The starting design was a 64-residue minibinder that laid its two helices against a mostly helical face of its target, a RinA family phage transcriptional regulator from Bacillaceae.

The target's sequence was: MYTLQEISKSKRKKLVKNIEKHLKNYNNYKVAILNLSKQLEFIATNDNLEIFKESVDDDCEFQESVDKLASELQHIKLVKDSIDISLSELTELEYKFVQYRYFKNWTIEKSALEIGYSDKALFVIRNQVMDKLLISLGSVVYM

The binder began as: MRRRRRRLSSVASEIVSKFFKFFSELMEDNSKYVEEDGGEDAAKFIFSQVARFVEIVLSALRRL

Predicted structure:
């Protein structure tokens, strides 16, 4: 069984960077899920249109593109759902930190002012958040 | 031999109409994501997603 103490400082830093990238993209993931779902629904609802019907040839560029859209949707939903579960484990203070720093992309100074904490206190909160997310987002971080 | 141009013109017109309705409804659904800080960046991301889908539909039209 691994503990956070068994992760090298360098490896932890890389994993935290990946978590931050996912958090910064969280709203884009929500947008992508909406758009990809609607695109696939549009194709499925209009499958009687000539352009969406499968050709007689084995090589179908359109169906390949549709399969890639569906695969992308499945992957993005996995990541987004994992983030949602992980966020539900945060305290109200920790969630506000994530919201301000990553979802709103505020500076540490602006975030600290709004929360009513010092910059040093926010650094402690950041480490607490990342310790939780390293556990809860483990497999997703490598995806 | 059958005339494909009449069917292509009719199919293209139908697709354009349905796509504009689809796009209009989608942008309304996306509006809440562009209301916040960084709304210009969200709008750019949404347009890139739609542009890719337009290319897929246009590629399918070229098969007709």
């Amino acid at each position: 069984m691994y503990t956070l103490q068994e992760i090298s400082k360098s490896k932890r830093k890389k994993l935290v960077k990946n978590i931050e990238k996912h958090l910064k993209n969280y709203n884009n993931y929500k947008v992508a899920i909406l758009n990809l779902s609607k695109q696939l629904e549009f194709i499925a609802t209009n499958d009687n249109l000539e352009i969406f019907k499968e050709s007689v040839d084995d090589d179908c560029e359109f169906q390949e593109s549709v399969d890639k859209l569906a695969s992308e949707l499945q992957h993005i939903k996995l990541v987004k759902d994992s983030i949602d579960i992980s966020l539900s484990e945060l305290t109200e203070l920790e969630y506000k930190f994530v919201q301000y720093r990553y979802f709103k992309n505020w500076t540490i100074e602006k975030s600290a002012l709004e929360i009513g904490y010092s910059d040093k206190a926010l650094f402690v909160i950041r480490n607490q958040v990342m310790d939780k997310l390293l556990i809860s987002l483990g497999s997703v971080v490598y995806m | 031999m059958r005339r494909r141009r009449r069917r292509l013109s009719s199919v293209a017109s139908e697709i354009v109409s349905k796509f504009f309705k689809f796009f209009s409804e989608l942008m309304e659904d996306n509006s809440k994501y562009v209301e916040e800080d960084g709304g210009e960046d969200a709008a750019k991301f949404i347009f890139s997603q739609v542009a890719r889908f337009v290319e897929i539909v246009l590629s399918a039209l070229r098969r007709l």

All the structures and outcomes here were predicted by a model, and none came from an experiment.

The binder's first helix ran along the target from about Lys30 to Ile51. Its second helix shared that stretch and also reached the target's Phe62, Ser65, Leu69 and Glu72. In each round, a script changed the parent sequence, meaning the best design so far, and only an improvement was carried forward.

The first round made Asp29→Glu in the first helix, where the aspartate lay against the target's Leu34 and formed a salt bridge with its Lys38. The predicted effect was neutral. Glutamate kept both contacts, suggesting room for either length of acidic side chain, and a new salt bridge from binder Asp37 to target Lys104 brought no evident benefit.

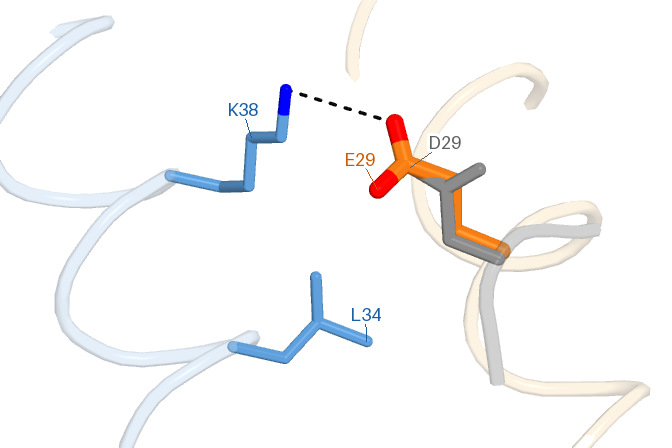
Asp29→Glu beside target Leu34 and Lys38, with the old side chain gray, the new one orange and target residues blue. Dashes in these pictures mark polar contacts in a single prediction; a bond that most other predictions lack is treated as absent in the text.

Round two tried Phe53→Val in the second helix, replacing a ring that rested on the target's Gln39, Phe42 and Ile43. This was expected to hurt badly. The binder could no longer be placed reliably, probably because valine was too short to cover the same surface.

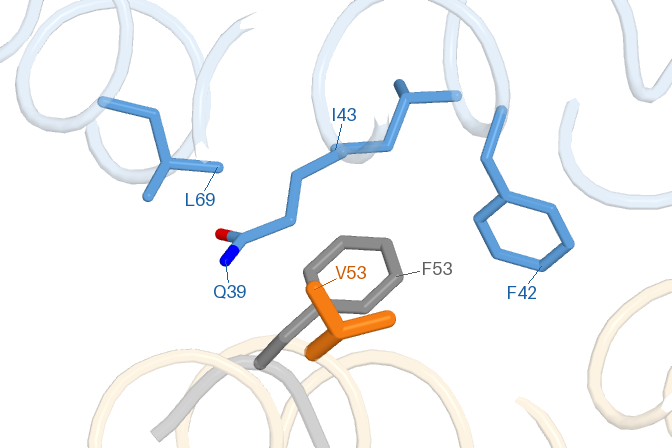
Phe53→Val with target Gln39, Phe42, Ile43 and Leu69.

Next came Tyr33→Gln, late in the first helix, where the tyrosine covered the target's Lys30, Val31 and Leu34. The predicted effect was negative, and the binding geometry became uncertain. Valine, leucine and the stem of lysine offer hydrocarbon surface, which a polar amide presumably matched poorly.

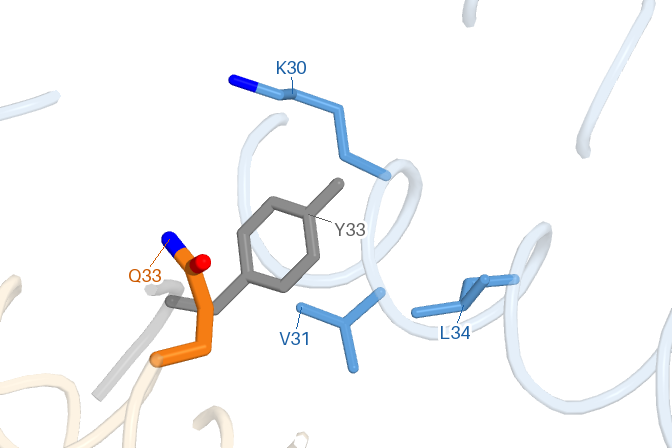
Tyr33→Gln with target Lys30, Val31 and Leu34.

In round four, Phe22→Asn replaced a ring in the middle of the first helix that lay against the target's Lys38, Gln39 and Phe42. The predicted effect was strongly negative. No dependable complex emerged, and the likely cause was that small, polar asparagine could not supply the ring's broad nonpolar contact.

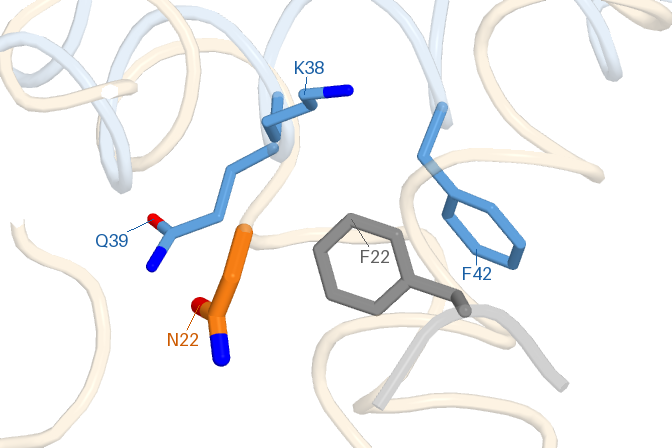
Phe22→Asn, laid onto the parent's pose, with target Lys38, Gln39 and Phe42.

Round five combined Glu14→Val, Lys18→Leu and Asn30→Ser along the first helix. Glu14 had touched target Leu49, Lys18 had met target Phe42 and hydrogen-bonded to Asn46, and Asn30 had hydrogen-bonded to target Asn35. Together the changes were expected to hurt severely. The binder's placement was unresolved, and although lost hydrogen bonds may have mattered, no single change could be blamed.

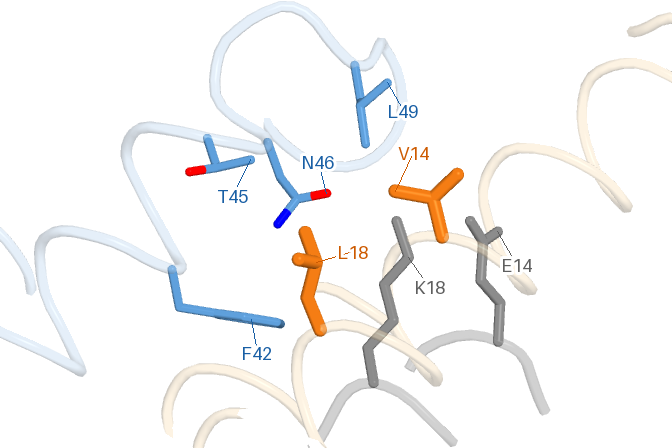
Lys18→Leu and Glu14→Val with target Phe42, Thr45, Asn46 and Leu49.

Round six made Phe19→Leu, at a first-helix position that only grazed the target's Phe42. The change was expected to help, and it entered the parent sequence. Leucine made fuller contact with Phe42, perhaps because its smaller, branched side chain fitted more easily beside that ring.

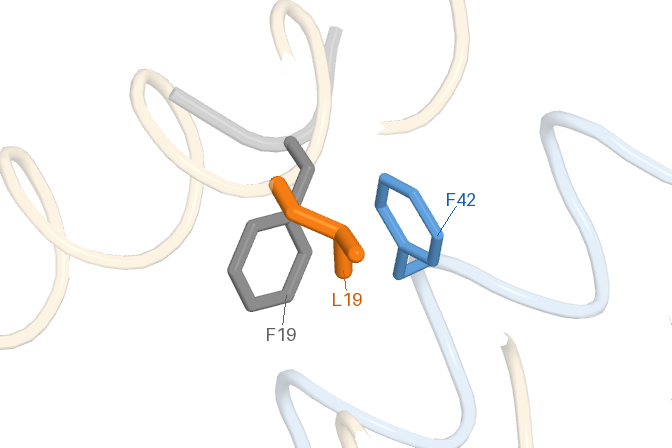
Phe19→Leu with target Phe42.

Round seven tested Glu36→Arg near the end of the first helix, where glutamate had no lasting contact with the target. The prediction hardly moved. Arginine reached the target's Asn27, but a contact at this edge apparently added little.

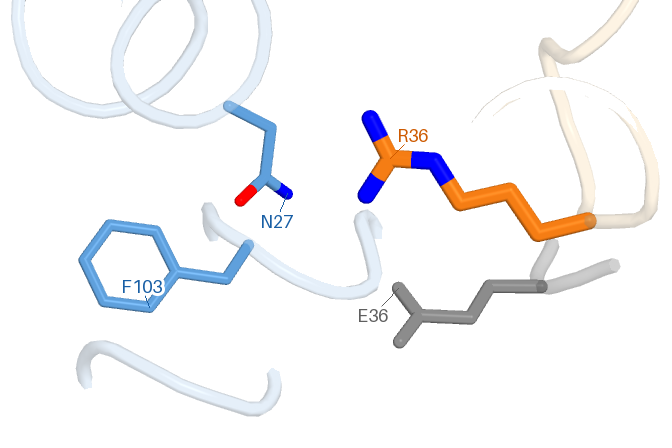
Glu36→Arg with target Asn27 and Phe103.

In round eight, Ile46→Trp enlarged a second-helix residue that sat on the target's Val31. The predicted effect was negative. Tryptophan touched target Val31, Ala32, Asn35, Leu36 and Ile76 and hydrogen-bonded to the backbone of Asn28, while binder Gln49 lost its backbone hydrogen bond to target Gln39. The bulky ring may have gained its contacts at the expense of the neighbouring fit.

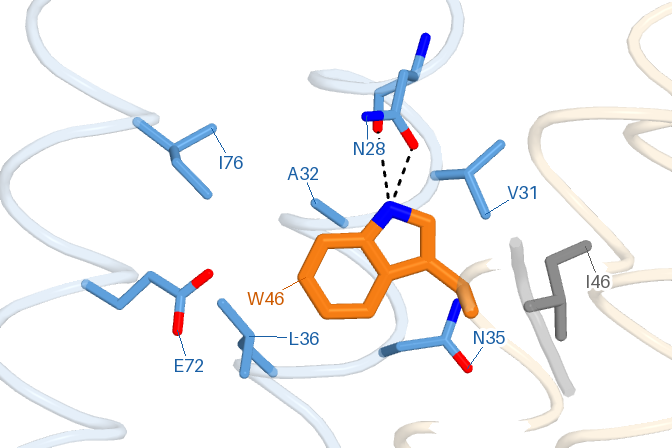
Ile46→Trp with target Asn28, Val31, Ala32, Asn35, Leu36 and Ile76.

Round nine tried Asn30→Val. In the current parent, this first-helix asparagine only brushed the target's Val31, Leu34 and Asn35. The change was expected to hurt. Valine kept just a light touch on Leu34, while binder Phe45 lost target Asn28 and binder Ile46 gained target Asn35. The amide, hydrogen-bonded in the starting design, may have suited this spot better.

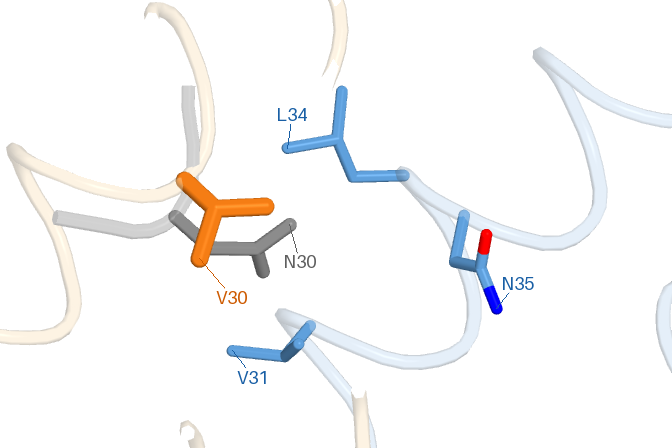
Asn30→Val with target Val31, Leu34 and Asn35.

Round ten brought together Glu14→Arg, Ile46→Gln and Arg52→Phe. Glu14 had skimmed target Leu49, while on the second helix Ile46 had rested on target Val31 and Arg52 had formed a salt bridge with target Glu72. The predicted effect was large and negative, leaving no trustworthy arrangement to inspect. Removing the charge pair and making a nonpolar contact polar were both plausible causes, but they could not be separated.

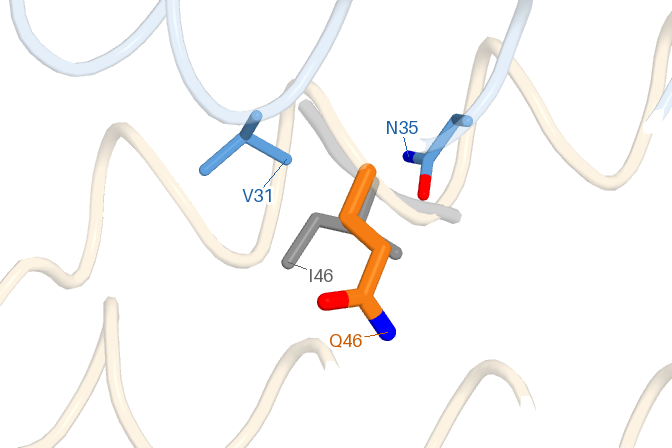
Ile46→Gln with target Val31 and Asn35.

Round eleven made Glu14→Lys alone, reversing the charge of a residue that scarcely reached the target's Leu49. This was expected neither to help nor to hurt. Lysine found no steady partner, which suggested that charge mattered little here and pointed toward the other two changes in round ten.

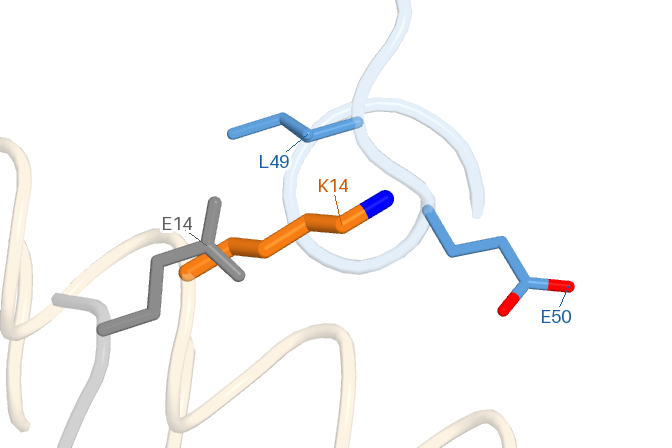
Glu14→Lys with target Leu49 and Glu50.

Round twelve combined Asp29→Asn, Ala60→Gly and Leu64→Phe. Asp29 had paired with target Lys38, Ala60 in the second helix had sat against target Phe62, and the terminal Leu64 had brushed target Glu50. The predicted effect was negative. Phenylalanine reached target Ile51, but the salt bridge disappeared, glycine hardly met Phe62, and binder Gln49 lost its backbone hydrogen bond. Any of these losses, or glycine's tendency to loosen helices, could have contributed.

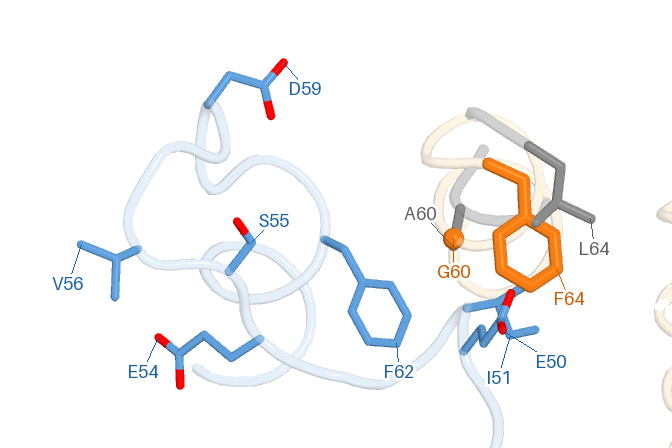
Leu64→Phe and Ala60→Gly with target residues including Glu50, Ile51 and Phe62.

Round thirteen paired Glu14→Asp, on the fringe of target Leu49, with Ile56→Trp, where the second helix met target Phe62, Ser65 and Leu69. The pair was expected to hurt, and the model could not settle on a placement. Crowding by tryptophan seemed the likelier cause, since position 14 had tolerated lysine, though neither change was tested alone.

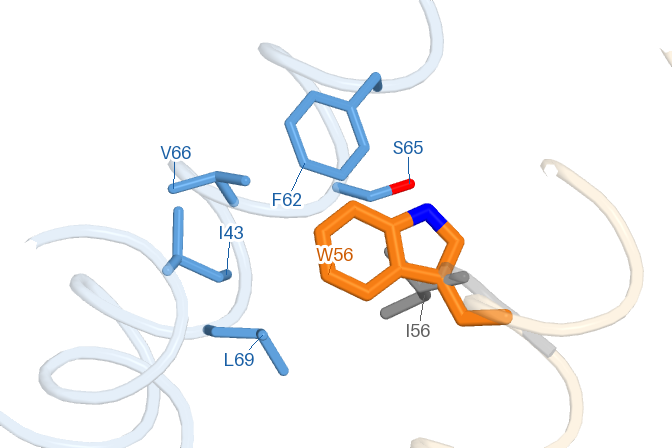
Ile56→Trp, laid onto the parent's pose, with target Ile43, Phe62, Ser65, Val66 and Leu69.

In round fourteen, Gln49→His altered a second-helix residue that made a backbone hydrogen bond to the target's Gln39. The predicted effect was positive, so histidine joined Leu19 in the parent sequence. It kept that bond and also lay against target Ala32, Asn35 and Leu36, while binder Tyr33 regained contact with target Leu34. The compact ring probably filled space that glutamine had left open.

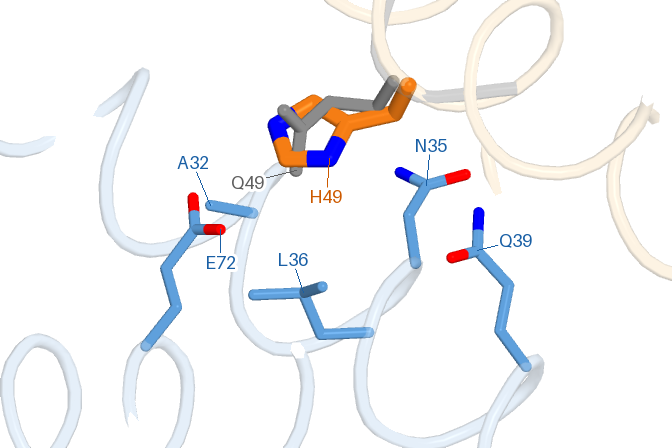
Gln49→His with target Ala32, Asn35, Leu36, Gln39 and Glu72.

Round fifteen tried Val11→Ile early in the first helix, where valine had no consistent target contact. The prediction was essentially unchanged. Isoleucine reached target Glu50 and binder Glu14 settled against target Leu49, but these peripheral contacts seemed to count for little.

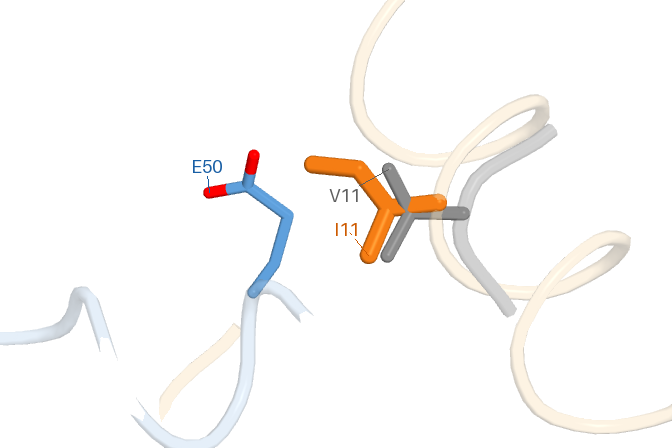
Val11→Ile with target Glu50.

Round sixteen combined Tyr33→Ile with Phe45→Ser and Arg63→Lys in the second helix. Tyr33 had covered target Lys30, Val31 and Leu34, Phe45 had met target Asn28, Val31 and Ala32, and Arg63 had skimmed target Asp58, Asp59, Glu61 and Phe62. The set was expected to help, and all three changes were kept.

Isoleucine held the tyrosine's contacts, suggesting that nonpolar character was what glutamine had lacked there. Ser45 touched the target only lightly, while Lys63 formed salt bridges with target Asp59 and Glu61. Elsewhere, binder Asp29 lost its bridge to target Lys38. The new charge pairs may have outweighed the losses, but the credit could not be divided.

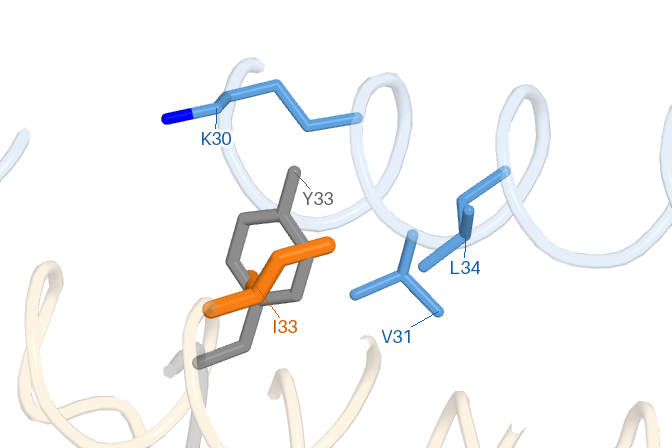
Tyr33→Ile with target Lys30, Val31 and Leu34.

Round seventeen made Glu14→Ala, shortening a side chain that by then rested on the target's Leu49. The predicted effect was negligible. Alanine gave up that contact and binder Phe53 lost its touch on target Leu69, so neither appeared essential.

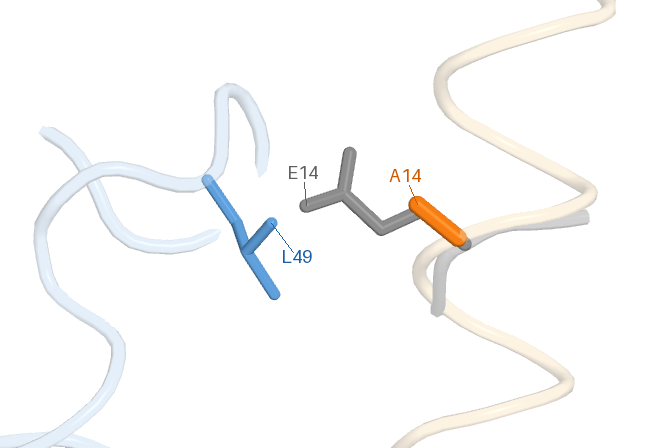
Glu14→Ala with target Leu49.

Round eighteen paired Lys18→Glu with Asp37→Ser in the first helix. Lys18 had touched target Phe42 and Leu49 and hydrogen-bonded to Asn46, while Asp37 had met target Asn27 and formed a salt bridge with Lys30. The predicted effect was positive, and both changes entered the parent sequence.

Glu18 kept target Phe42 and Asn46 and added a hydrogen bond to Asn48, which binder Glu14 and Ile15 now also engaged. Ser37 retained target Asn27 without the salt bridge. The polar network around Asn48 offered a plausible explanation, though neither change was isolated.

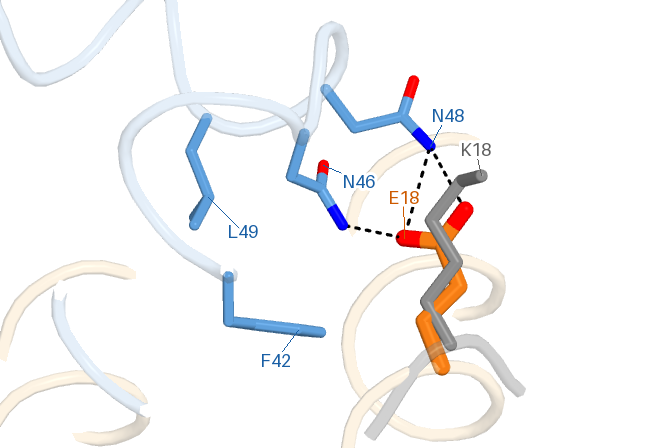
Lys18→Glu with target Phe42, Asn46, Asn48 and Leu49.

Round nineteen tried Ile56→Val, trimming a carbon from the side chain that met the target's Phe62, Ser65 and Leu69. This was expected to hurt. Valine kept Phe62 and Ser65 but lost Leu69, and despite some new contacts elsewhere, the binder's hydrogen bonds from Glu14 to target Asn48 and from Glu18 to target Asn46 disappeared. Alongside the tryptophan variant, this suggested a site sized for isoleucine.

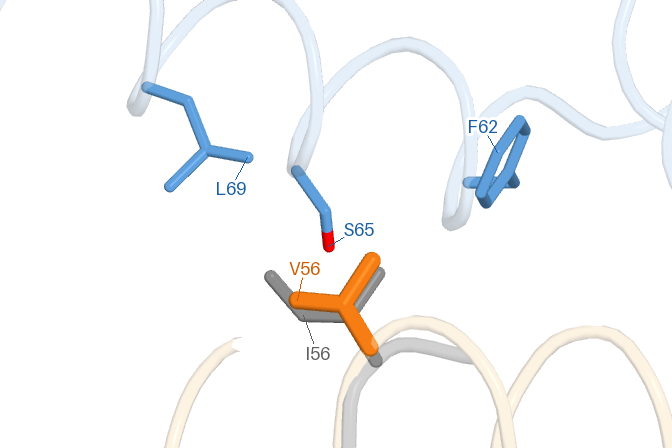
Ile56→Val with target Phe62, Ser65 and Leu69.

The best design was therefore the one from round eighteen, carrying Phe19→Leu, Gln49→His, Tyr33→Ile, Phe45→Ser, Arg63→Lys, Lys18→Glu and Asp37→Ser. Relative to the start, their combined predicted effect was strongly positive, and the interface was modelled with confidence.

Its sequence was: MRRRRRRLSSVASEIVSELFKFFSELMEDNSKIVEESGGEDAAKSIFSHVARFVEIVLSALRKL

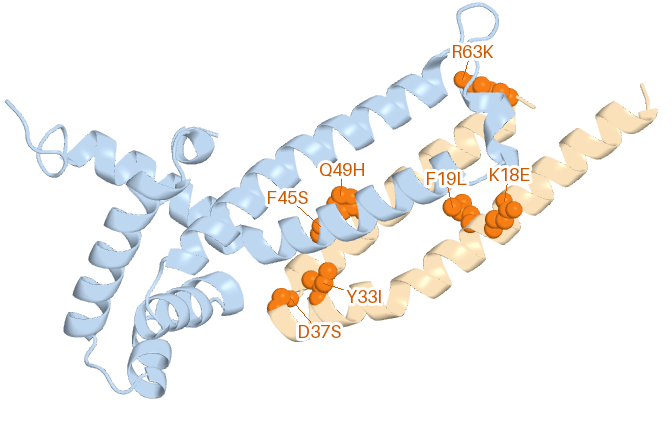
The final complex, with the target pale blue, the binder pale orange and side chains that differ from the start as orange spheres.

What the predictions favored was a nonpolar core of well-matched size. The binder's Phe22 and Phe53 supplied aromatic rings around target Gln39 and Phe42, with Leu19 alongside. Ile56 spanned target Phe62 to Leu69, nonpolar residues at binder positions 33 and 46 covered target Val31, and His49 set a compact ring against target Ala32, Asn35 and Leu36.

Around that core, the favored design offered polar partners: Asn30 for target Asn35 and, on the evidence of combined changes only, Glu18 for target Asn46 and Asn48, Arg52 for target Glu72, and Lys63 for target Asp59 and Glu61. Binder positions 11, 14 and 36 tolerated the single changes tried. The predictions argued against small replacements for the central phenylalanines, glutamine at 33, valine at 30 or 56, and tryptophan at 46 and probably at 56. Touching more of the target was not enough by itself to improve predicted binding.